The starting design was a nanobody directed at an IrrE N-terminal-like domain-containing protein from Micrococcales. It lay with its CDR3 loop along an exposed strand of the target, while CDR1 and CDR2 rested on a neighbouring helix. All the structures and effects on binding described here are presumably reasonable guesses from modelling, and none was measured.

Target sequence: MVDYAEGEGLLIASRSIGRHHGRYLHNKNLIILSNRITGPQAISVLAHELGHWHYGDADLEGIHTRDVEERAWRWAARLLVGPDQYAAAEHAVGPHLGAIARELGVTRQLIEAWSPHAVPHTTWRAA

Starting nanobody: EVQLLESGGGLVQPGGSLRLSCAASGRISSIILMAWFRQAPGKERELVSEIFIGGTINYADSVKGRFTISRDNSKNTLYLQMNSLKPEDTAVYYCNALALSPFIIYNYWGQGTLVTVSS

Predicted starting complex, target first:
Amino acid sequence: MVDYAEGEGLLIASRSIGRHHGRYLHNKNLIILSNRITGPQAISVLAHELGHWHYGDADLEGIHTRDVEERAWRWAARLLVGPDQYAAAEHAVGPHLGAIARELGVTRQLIEAWSPHAVPHTTWRAA
Amino acid sequence: EVQLLESGGGLVQPGGSLRLSCAASGRISSIILMAWFRQAPGKERELVSEIFIGGTINYADSVKGRFTISRDNSKNTLYLQMNSLKPEDTAVYYCNALALSPFIIYNYWGQGTLVTVSS
């Protein structure tokens, strides 16, 4: 582990976390990625957890809903894949989502969440 | 480390235009998004517009159609073209960047540049 403490930041750790692929710990300003995921899965899950950071999604009193997860996935998709990149991938490999995901180096799940429409705004972002 | 330096703020009459600039320097290859935020007196800081590394652009509803965000990749400079300015656009405007480094994501802010829209 290399310490890059040039300022306060959102830490990223790799650990065994059971059957979960990633977690965002709001109180610790920390993202944990499973040490069992690789390449496209790792970057897609990282972007998803960053989405939770972006929106300030703490452990909500039993209300960590499908909508909250979808919001984080949509944000992750827009972070990693622009409209031109999506169009070029589709042109190169056809319209099948698995093929597009492989071409772009992300998961099918992230591509399923992809949309050209704007995501909800937030005023929260750690200083 | 990334440094952000804003410029272009000033006093302008309603209906006028300003162009804000934010020059990014340092480890800029690690930047995954850049944004403009603004904070008016007595209000919370709010997102004005942002550009993701993948090229997607978002605007706040209050500025859509009037403001245009853009980036000059050769100069690593973010711009905000502000047209049809209104008194409610008066605020300190901040440049923001998220940078990904191994094991950490940094959230950088500029010092801010004041925009005043007043007759």

Residues are numbered sequentially along each chain, without an antibody numbering scheme. In CDR3, Phe103 and Ile105 made backbone hydrogen bonds with the target's Ile12 and Leu10, while Leu98 and Asn107 leaned on its helical Trp53. On the other side, the nanobody's Ile32, Leu33, Phe52, Thr56 and Asn58 covered the target's Trp75, Arg78 and Leu79. Each variant was built on the best design so far, called the working design, and compared with it.

The first variant had serine in place of Gly54, serine in place of Phe103 and valine in place of Ile104. Computed binding went up sharply, and this became the working design. Gly54 in CDR2 had only grazed the target, whereas serine hydrogen-bonded to the backbone of the target's Arg78 and packed on its Leu80 and Val81. A small hydroxyl group can suit the end of a helix, where backbone groups often lack partners. Ser103 kept the backbone bond to the target's Ile12, and Val104 still touched its Gly9 and Leu11. The new CDR2 contacts are a plausible source of the gain, though the pose also shifted and no replacement was tested alone.

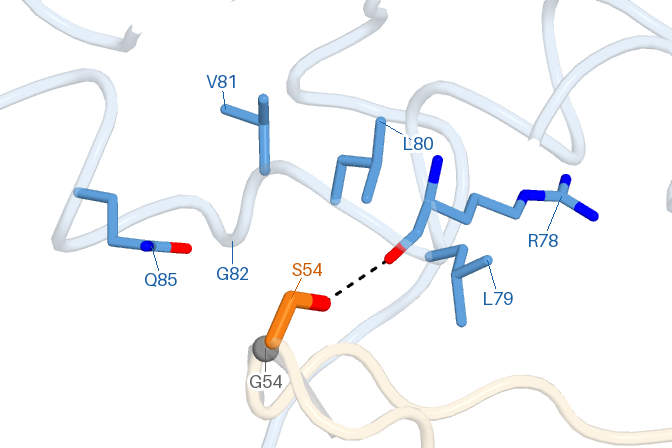
Serine in place of Gly54 beside target residues Arg78 to Gly82, with the old side chain gray, the new one orange and the target blue, as in all the close-ups. These views use one predicted model apiece and draw its polar contacts as dashes; the description keeps to bonds found in a majority of the models.

Next came isoleucine in place of Phe52, arginine in place of Ser103 and phenylalanine in place of Ile105. The combination was predicted to be strongly deleterious. The model could not place this variant with confidence, so only the old contacts offer clues. Phe52 had spanned the target's Trp75, Arg78 and Leu79, and Ile105 had nestled against its Leu10, Ile12 and Leu50. Removing a ring from one patch or crowding one into the other might each have hurt.

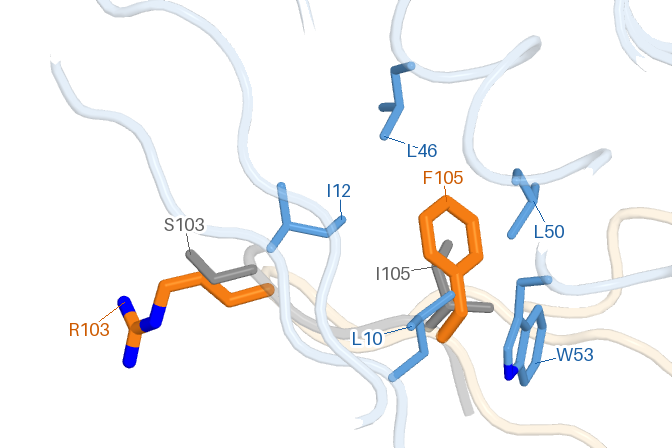
Phenylalanine in place of Ile105 and arginine in place of Ser103, with the target's Leu10, Ile12, Leu50 and Trp53.

With tyrosine in place of Phe52, arginine in place of Ser54 and threonine in place of Ile57, all in CDR2, computed binding went far down. Again no reliable pose emerged. Arginine may have been too long for the spot serine occupied, and it would have brought positive charge near the target's Arg78. The added hydroxyl at position 52, or the loss of Ile57's packing on the target's His121, could also have mattered.

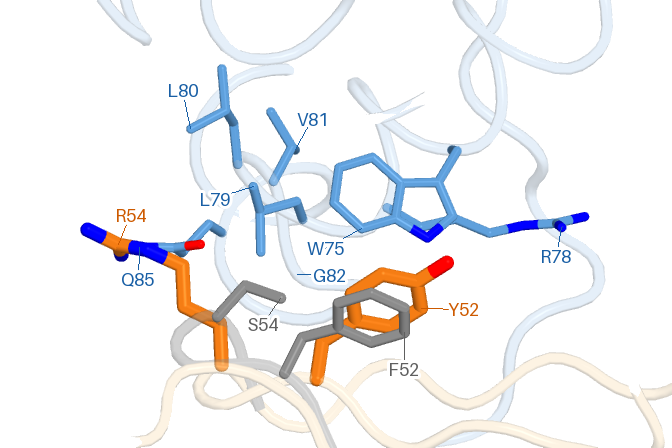
Arginine in place of Ser54 and tyrosine in place of Phe52, with the target's Trp75 and Arg78 to Gly82.

Arginine in place of Tyr106, on its own, was predicted to be harmful. This CDR3 tyrosine had packed on the target's Tyr4 and Gly9. Arginine kept Gly9 but traded Tyr4 for Glu6, without forming a salt bridge, and the pose moved. In this setting, the aromatic contact was apparently worth more than its substitute.

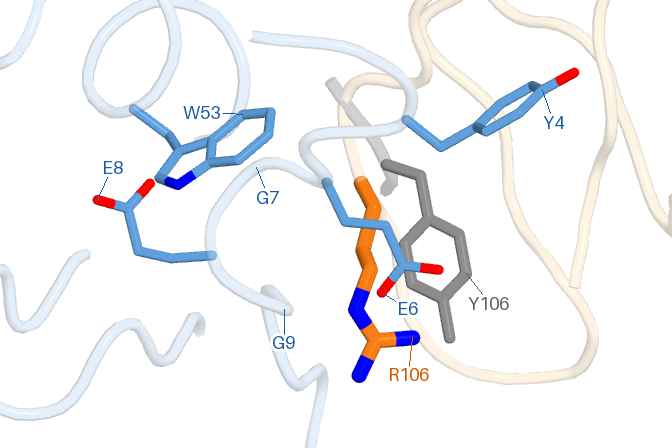
Arginine in place of Tyr106, near the target's Tyr4, Glu6 and Gly9.

Phenylalanine in place of Asn58 was predicted to be beneficial and joined the working design. In the current pose, the CDR2 asparagine had hardly reached the target's Arg78, but the ring packed against it. An aromatic face is a good partner for arginine's flat, positively charged end and its hydrocarbon stem, which probably explains the gain. The nanobody's Leu33 also recovered a contact with the target's Trp75 that the first variant had lost.

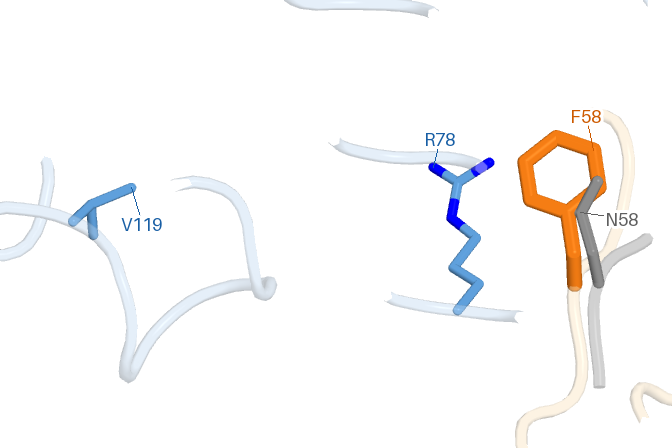
Phenylalanine in place of Asn58, with the target's Arg78 and Val119.

The following variant put phenylalanine in place of Leu98, glycine in place of Val104 and lysine in place of Asn107. Computed binding went down. Phe98 reached beyond the target's Trp53 to its His54 and Trp75, and Lys107 hydrogen-bonded to the backbone of Trp53. But Gly104 gave up the packing on the target's Gly9 and Leu11, Ser103 lost its backbone bond to Ile12, and Ile105 no longer packed on Leu10. Flexible glycine or the bulkier ring may have loosened the strand pairing, at a cost the new contacts did not repay.

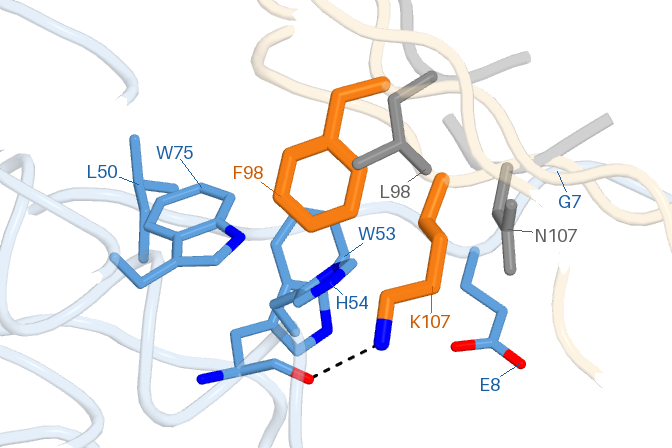
Lysine in place of Asn107 and phenylalanine in place of Leu98, with the target's Trp53, His54 and Trp75.

Serine in place of Thr56, isoleucine in place of Leu98 and valine in place of Ile105 were together predicted to be helpful, and all were carried forward. Ser56 kept threonine's hydrogen bonds to the backbone of the target's Arg78 and Val81, and Ile98 stayed on its Trp53. Val105 preserved the strand bond and hydrophobic packing of isoleucine while also touching Trp53. Side chains that branch close to the backbone favor extended conformations, which could suit CDR3, but such modest changes in contact do not clearly explain the gain.

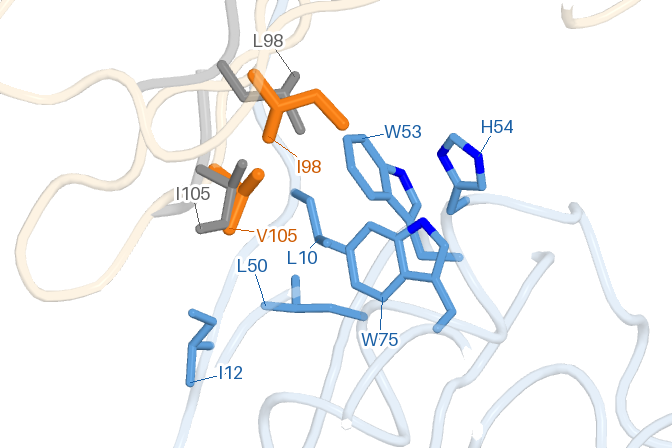
Valine in place of Ile105 and isoleucine in place of Leu98, with the target's Leu10, Ile12, Leu50 and Trp53.

Then came tyrosine in place of Leu33, arginine in place of Tyr106 and arginine in place of Asn107. Computed binding went up, making this the working design. Tyr33 in CDR1 covered the target's His54 as well as Trp75. Arg107 retained the packing on the target's Trp53 and added hydrogen bonds to the backbone and side chain of His54. These contacts seem to have outweighed the loss of bonds from the nanobody's Glu50 to the target's His54 and Trp75.

Arginine at position 106 had been predicted to be harmful alone. By now, however, Tyr106 was packing only on the target's Gly9, a contact arginine kept. The replacement may have become cheaper, or its companions may have paid for it.

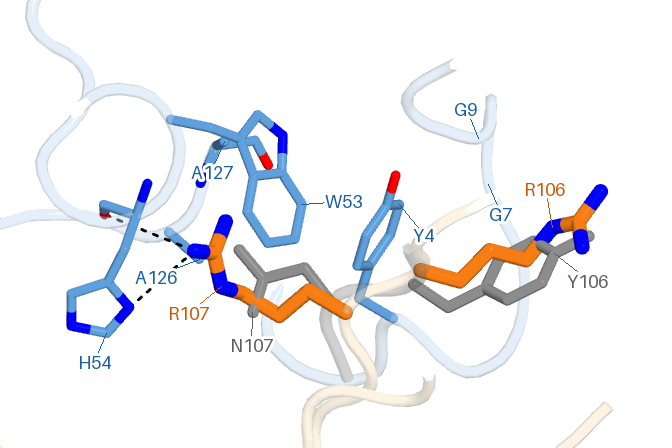
Arginine in place of both Tyr106 and Asn107, with the target's Gly9, Trp53 and His54.

A variant with asparagine in place of Ser56, threonine in place of Ile57 and asparagine in place of Ser103 was predicted to be neutral, so the working design stayed. Asn56 reproduced the bonds to the backbone of the target's Arg78 and Val81, and Asn103 kept the backbone pairing with its Ile12. Position 57 had no lasting contact before or after. These sites appeared to tolerate modest polar side chains.

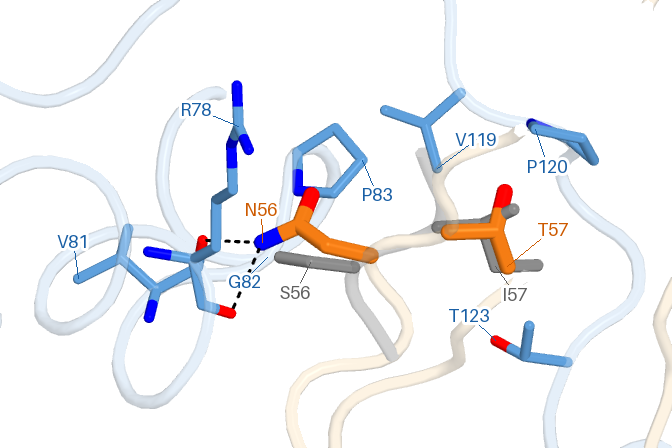
Asparagine in place of Ser56 and threonine in place of Ile57, with the target's Arg78, Val81 and Pro120.

Isoleucine in place of Gly55, leucine in place of Val104 and tyrosine in place of Arg107 sent computed binding steeply down. The nanobody shifted, and none of the new residues held a stable contact. Gone were Val104's packing on the target's Gly9 and Arg107's hold on its Trp53 and His54. Gly55 had only brushed the target, but glycine can allow a loop to turn in ways that isoleucine resists, so that replacement may have contributed too.

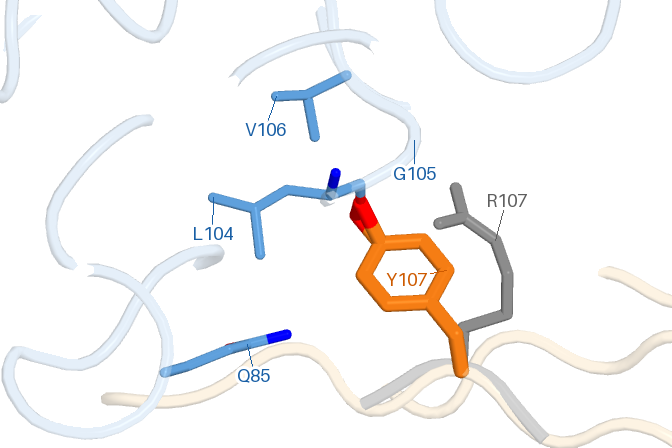
Tyrosine in place of Arg107, with the old binder laid onto the new pose near the target's Gln85, Leu104, Gly105 and Val106.

Another variant combined tryptophan in place of Phe52, aspartate in place of Ser54 and threonine in place of Leu100. It was predicted to be very harmful, and its pose was too uncertain to interpret. Leu100 had scarcely touched the target, which puts more suspicion on CDR2. Tryptophan may have overfilled phenylalanine's site, and aspartate could not have donated hydrogen bonds to the backbone of the target's Arg78 and Leu79 as serine can.

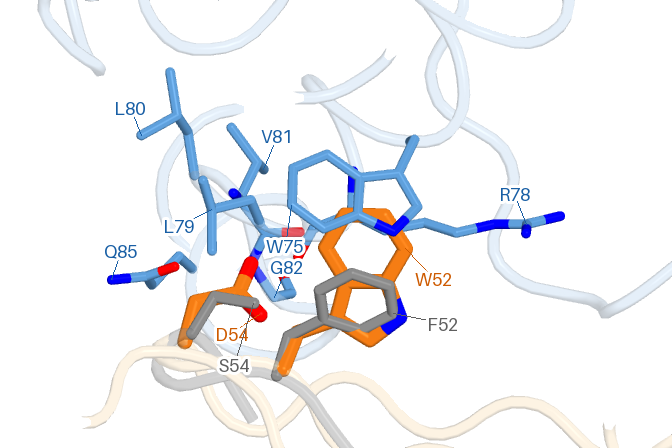
Aspartate in place of Ser54 and tryptophan in place of Phe52, laid onto the earlier design's pose beside the target's Trp75, Arg78 and Leu79.

Glutamine in place of Val104, phenylalanine in place of Arg107 and isoleucine in place of Tyr108 were predicted to be highly deleterious as a set. Gln104 touched the target's Leu11 instead of Gly9, and Ile108 lost tyrosine's contact with its Glu6. Phe107 still packed on the target's Trp53, but had no way to hydrogen-bond to His54. The loss was probably spread along this stretch of CDR3.

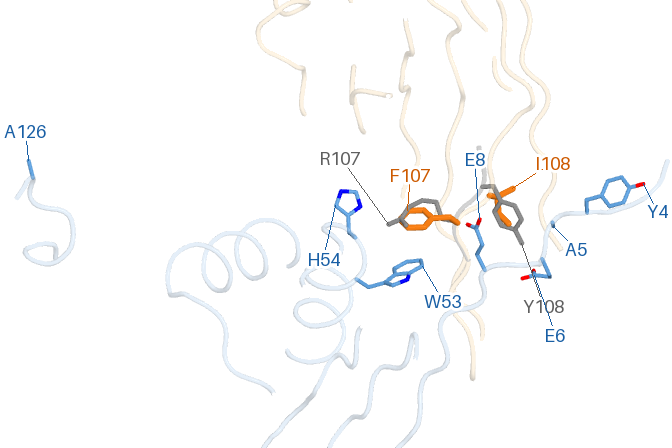
Phenylalanine in place of Arg107 and isoleucine in place of Tyr108, with the target's Glu6, Trp53 and His54.

With arginine in place of Phe52, isoleucine in place of Phe58 and asparagine in place of Tyr59, computed binding went down a long way. Arg52 touched the same target residues as phenylalanine and even bonded to the backbone of Trp75. Yet the pose shifted, Ile58 left the target's Arg78, and the nanobody's Tyr33 and Ile98 came off Trp75. Position 59 had no consistent contact either way. A new salt bridge from Arg107 to the target's Glu6 evidently could not make up for the disrupted packing.

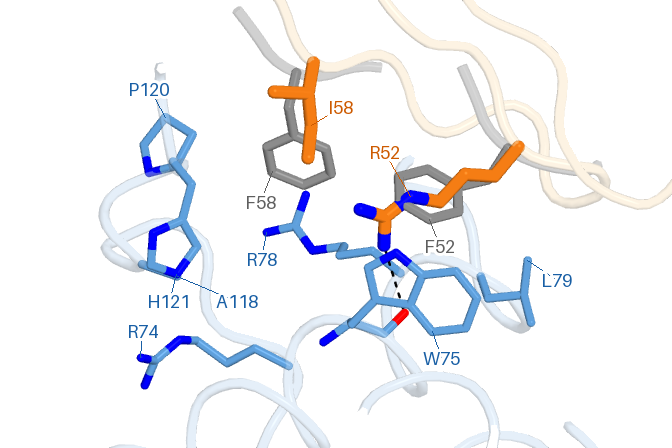
Arginine in place of Phe52 and isoleucine in place of Phe58, with the target's Trp75, Arg78, Leu79 and Pro120.

Leucine in place of Arg106 was predicted to be deleterious. Arginine had packed on the target's Gly9, whereas leucine only skimmed Glu8 and Gly9. The neighbours suffered as well, with Val104 leaving Gly9 and Arg107 losing its bond to the target's His54 side chain. Both tyrosine and arginine had reached this acidic loop, suggesting that the position needs length and perhaps a polar tip.

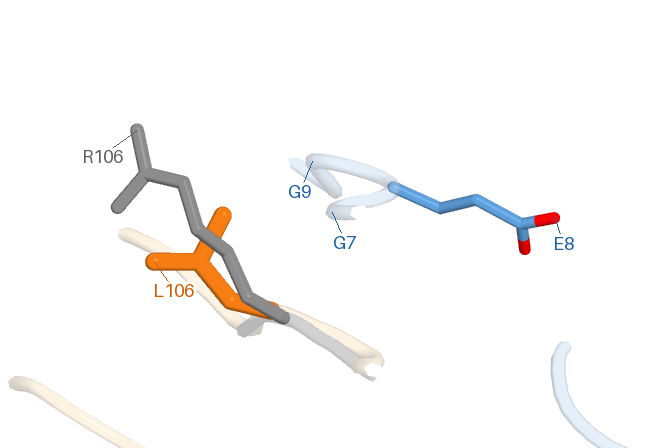
Leucine in place of Arg106, beside the target's Gly7, Glu8 and Gly9.

Asparagine in place of Ile32, glutamine in place of Glu50 and methionine in place of Ser103 were predicted to do great harm. No trustworthy pose was found. The nanobody's Ile32 had packed on the target's Leu79, and its Glu50 had formed a salt bridge with Arg78. Losing a hydrophobic contact and a charge pair on the same helix is a reasonable explanation, though a role for methionine cannot be excluded.

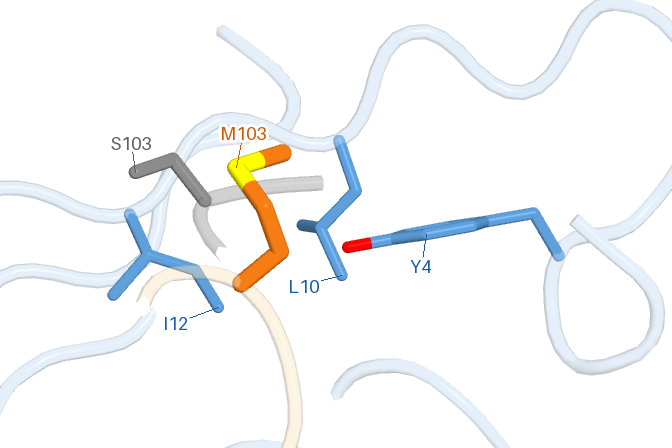
Methionine in place of Ser103, with the target's Tyr4, Leu10 and Ile12.

Histidine in place of Arg107, with nothing else changed, brought computed binding down. Histidine still packed on the target's Trp53 but made neither hydrogen bond to His54. The pose shifted, and Tyr108 came away from the target's Glu6. Arginine's reach and hydrogen-bond donors therefore seem to matter, in keeping with the variants that carried tyrosine or phenylalanine here.

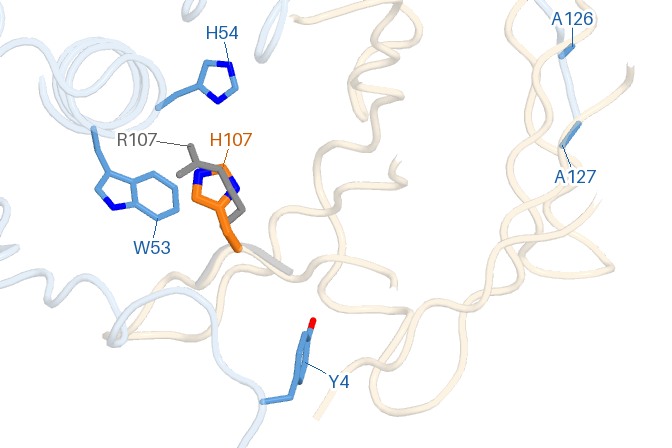
Histidine in place of Arg107, with the target's Trp53 and His54.

Arginine in place of Phe52, this time alone, was predicted to be severely deleterious. It again bonded to the backbone of the target's Trp75 and kept phenylalanine's packing partners, but its positive charge sat close to the target's Arg78. As the nanobody shifted, Tyr33 lost Trp75 and Phe58 lost Arg78. Charge repulsion and the missing ring probably unsettled the whole patch.

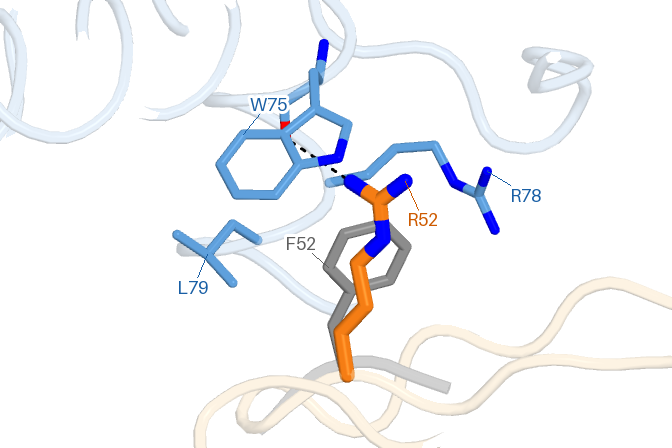
Arginine in place of Phe52, with the target's Trp75, Arg78 and Leu79.

The best design overall was the working design reached in the eighth variant. Relative to the start, it carried Tyr33, Ser54, Ser56, Phe58, Ile98, Ser103, Val104, Val105, Arg106 and Arg107. Its computed binding was far stronger, and its interface was modelled with confidence.

Final nanobody: EVQLLESGGGLVQPGGSLRLSCAASGRISSIIYMAWFRQAPGKERELVSEIFISGSIFYADSVKGRFTISRDNSKNTLYLQMNSLKPEDTAVYYCNAIALSPSVVRRYWGQGTLVTVSS

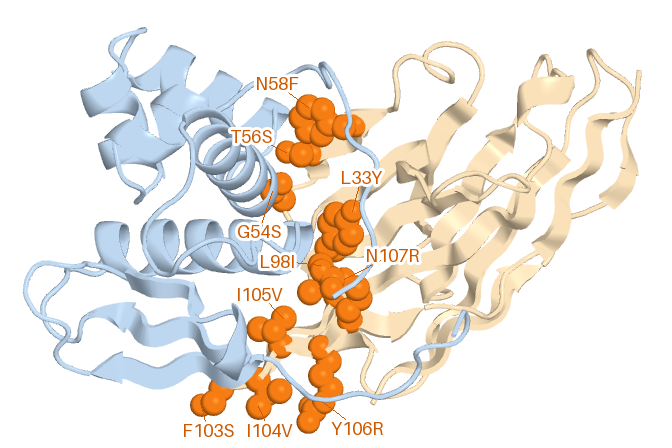
The whole final complex, with the target pale blue, the nanobody pale orange and the side chains that differ from the start as orange spheres.

On the target's Trp75, Arg78 and Leu79, the predictions favor a largely aromatic surface. That means phenylalanine at binder positions 52 and 58, supported by Ile32, Tyr33 and a Glu50 that pairs with Arg78. Small hydrogen-bond donors at binder positions 54 and 56 suit the exposed backbone at the end of that helix.

Along the target's Leu10 to Ile12, they favor backbone pairing through binder positions 103 and 105, with serine or asparagine at 103 and compact, branched hydrophobic residues at 98, 104 and 105. Binder position 107 did best with arginine, which lay on the target's Trp53 while bonding to His54. At 106, arginine was preferred to leucine, though its merit over tyrosine was never established.

The clearest things to avoid are positive charge at binder position 52 and a side chain at 107 that cannot bond to the target's His54. Other replacements of Phe52, charged residues at 54 and glycine at 104 also look risky, though they appeared only in combinations. New contacts did not pay in these predictions when they came with a loosened strand pairing or broken packing on the helix.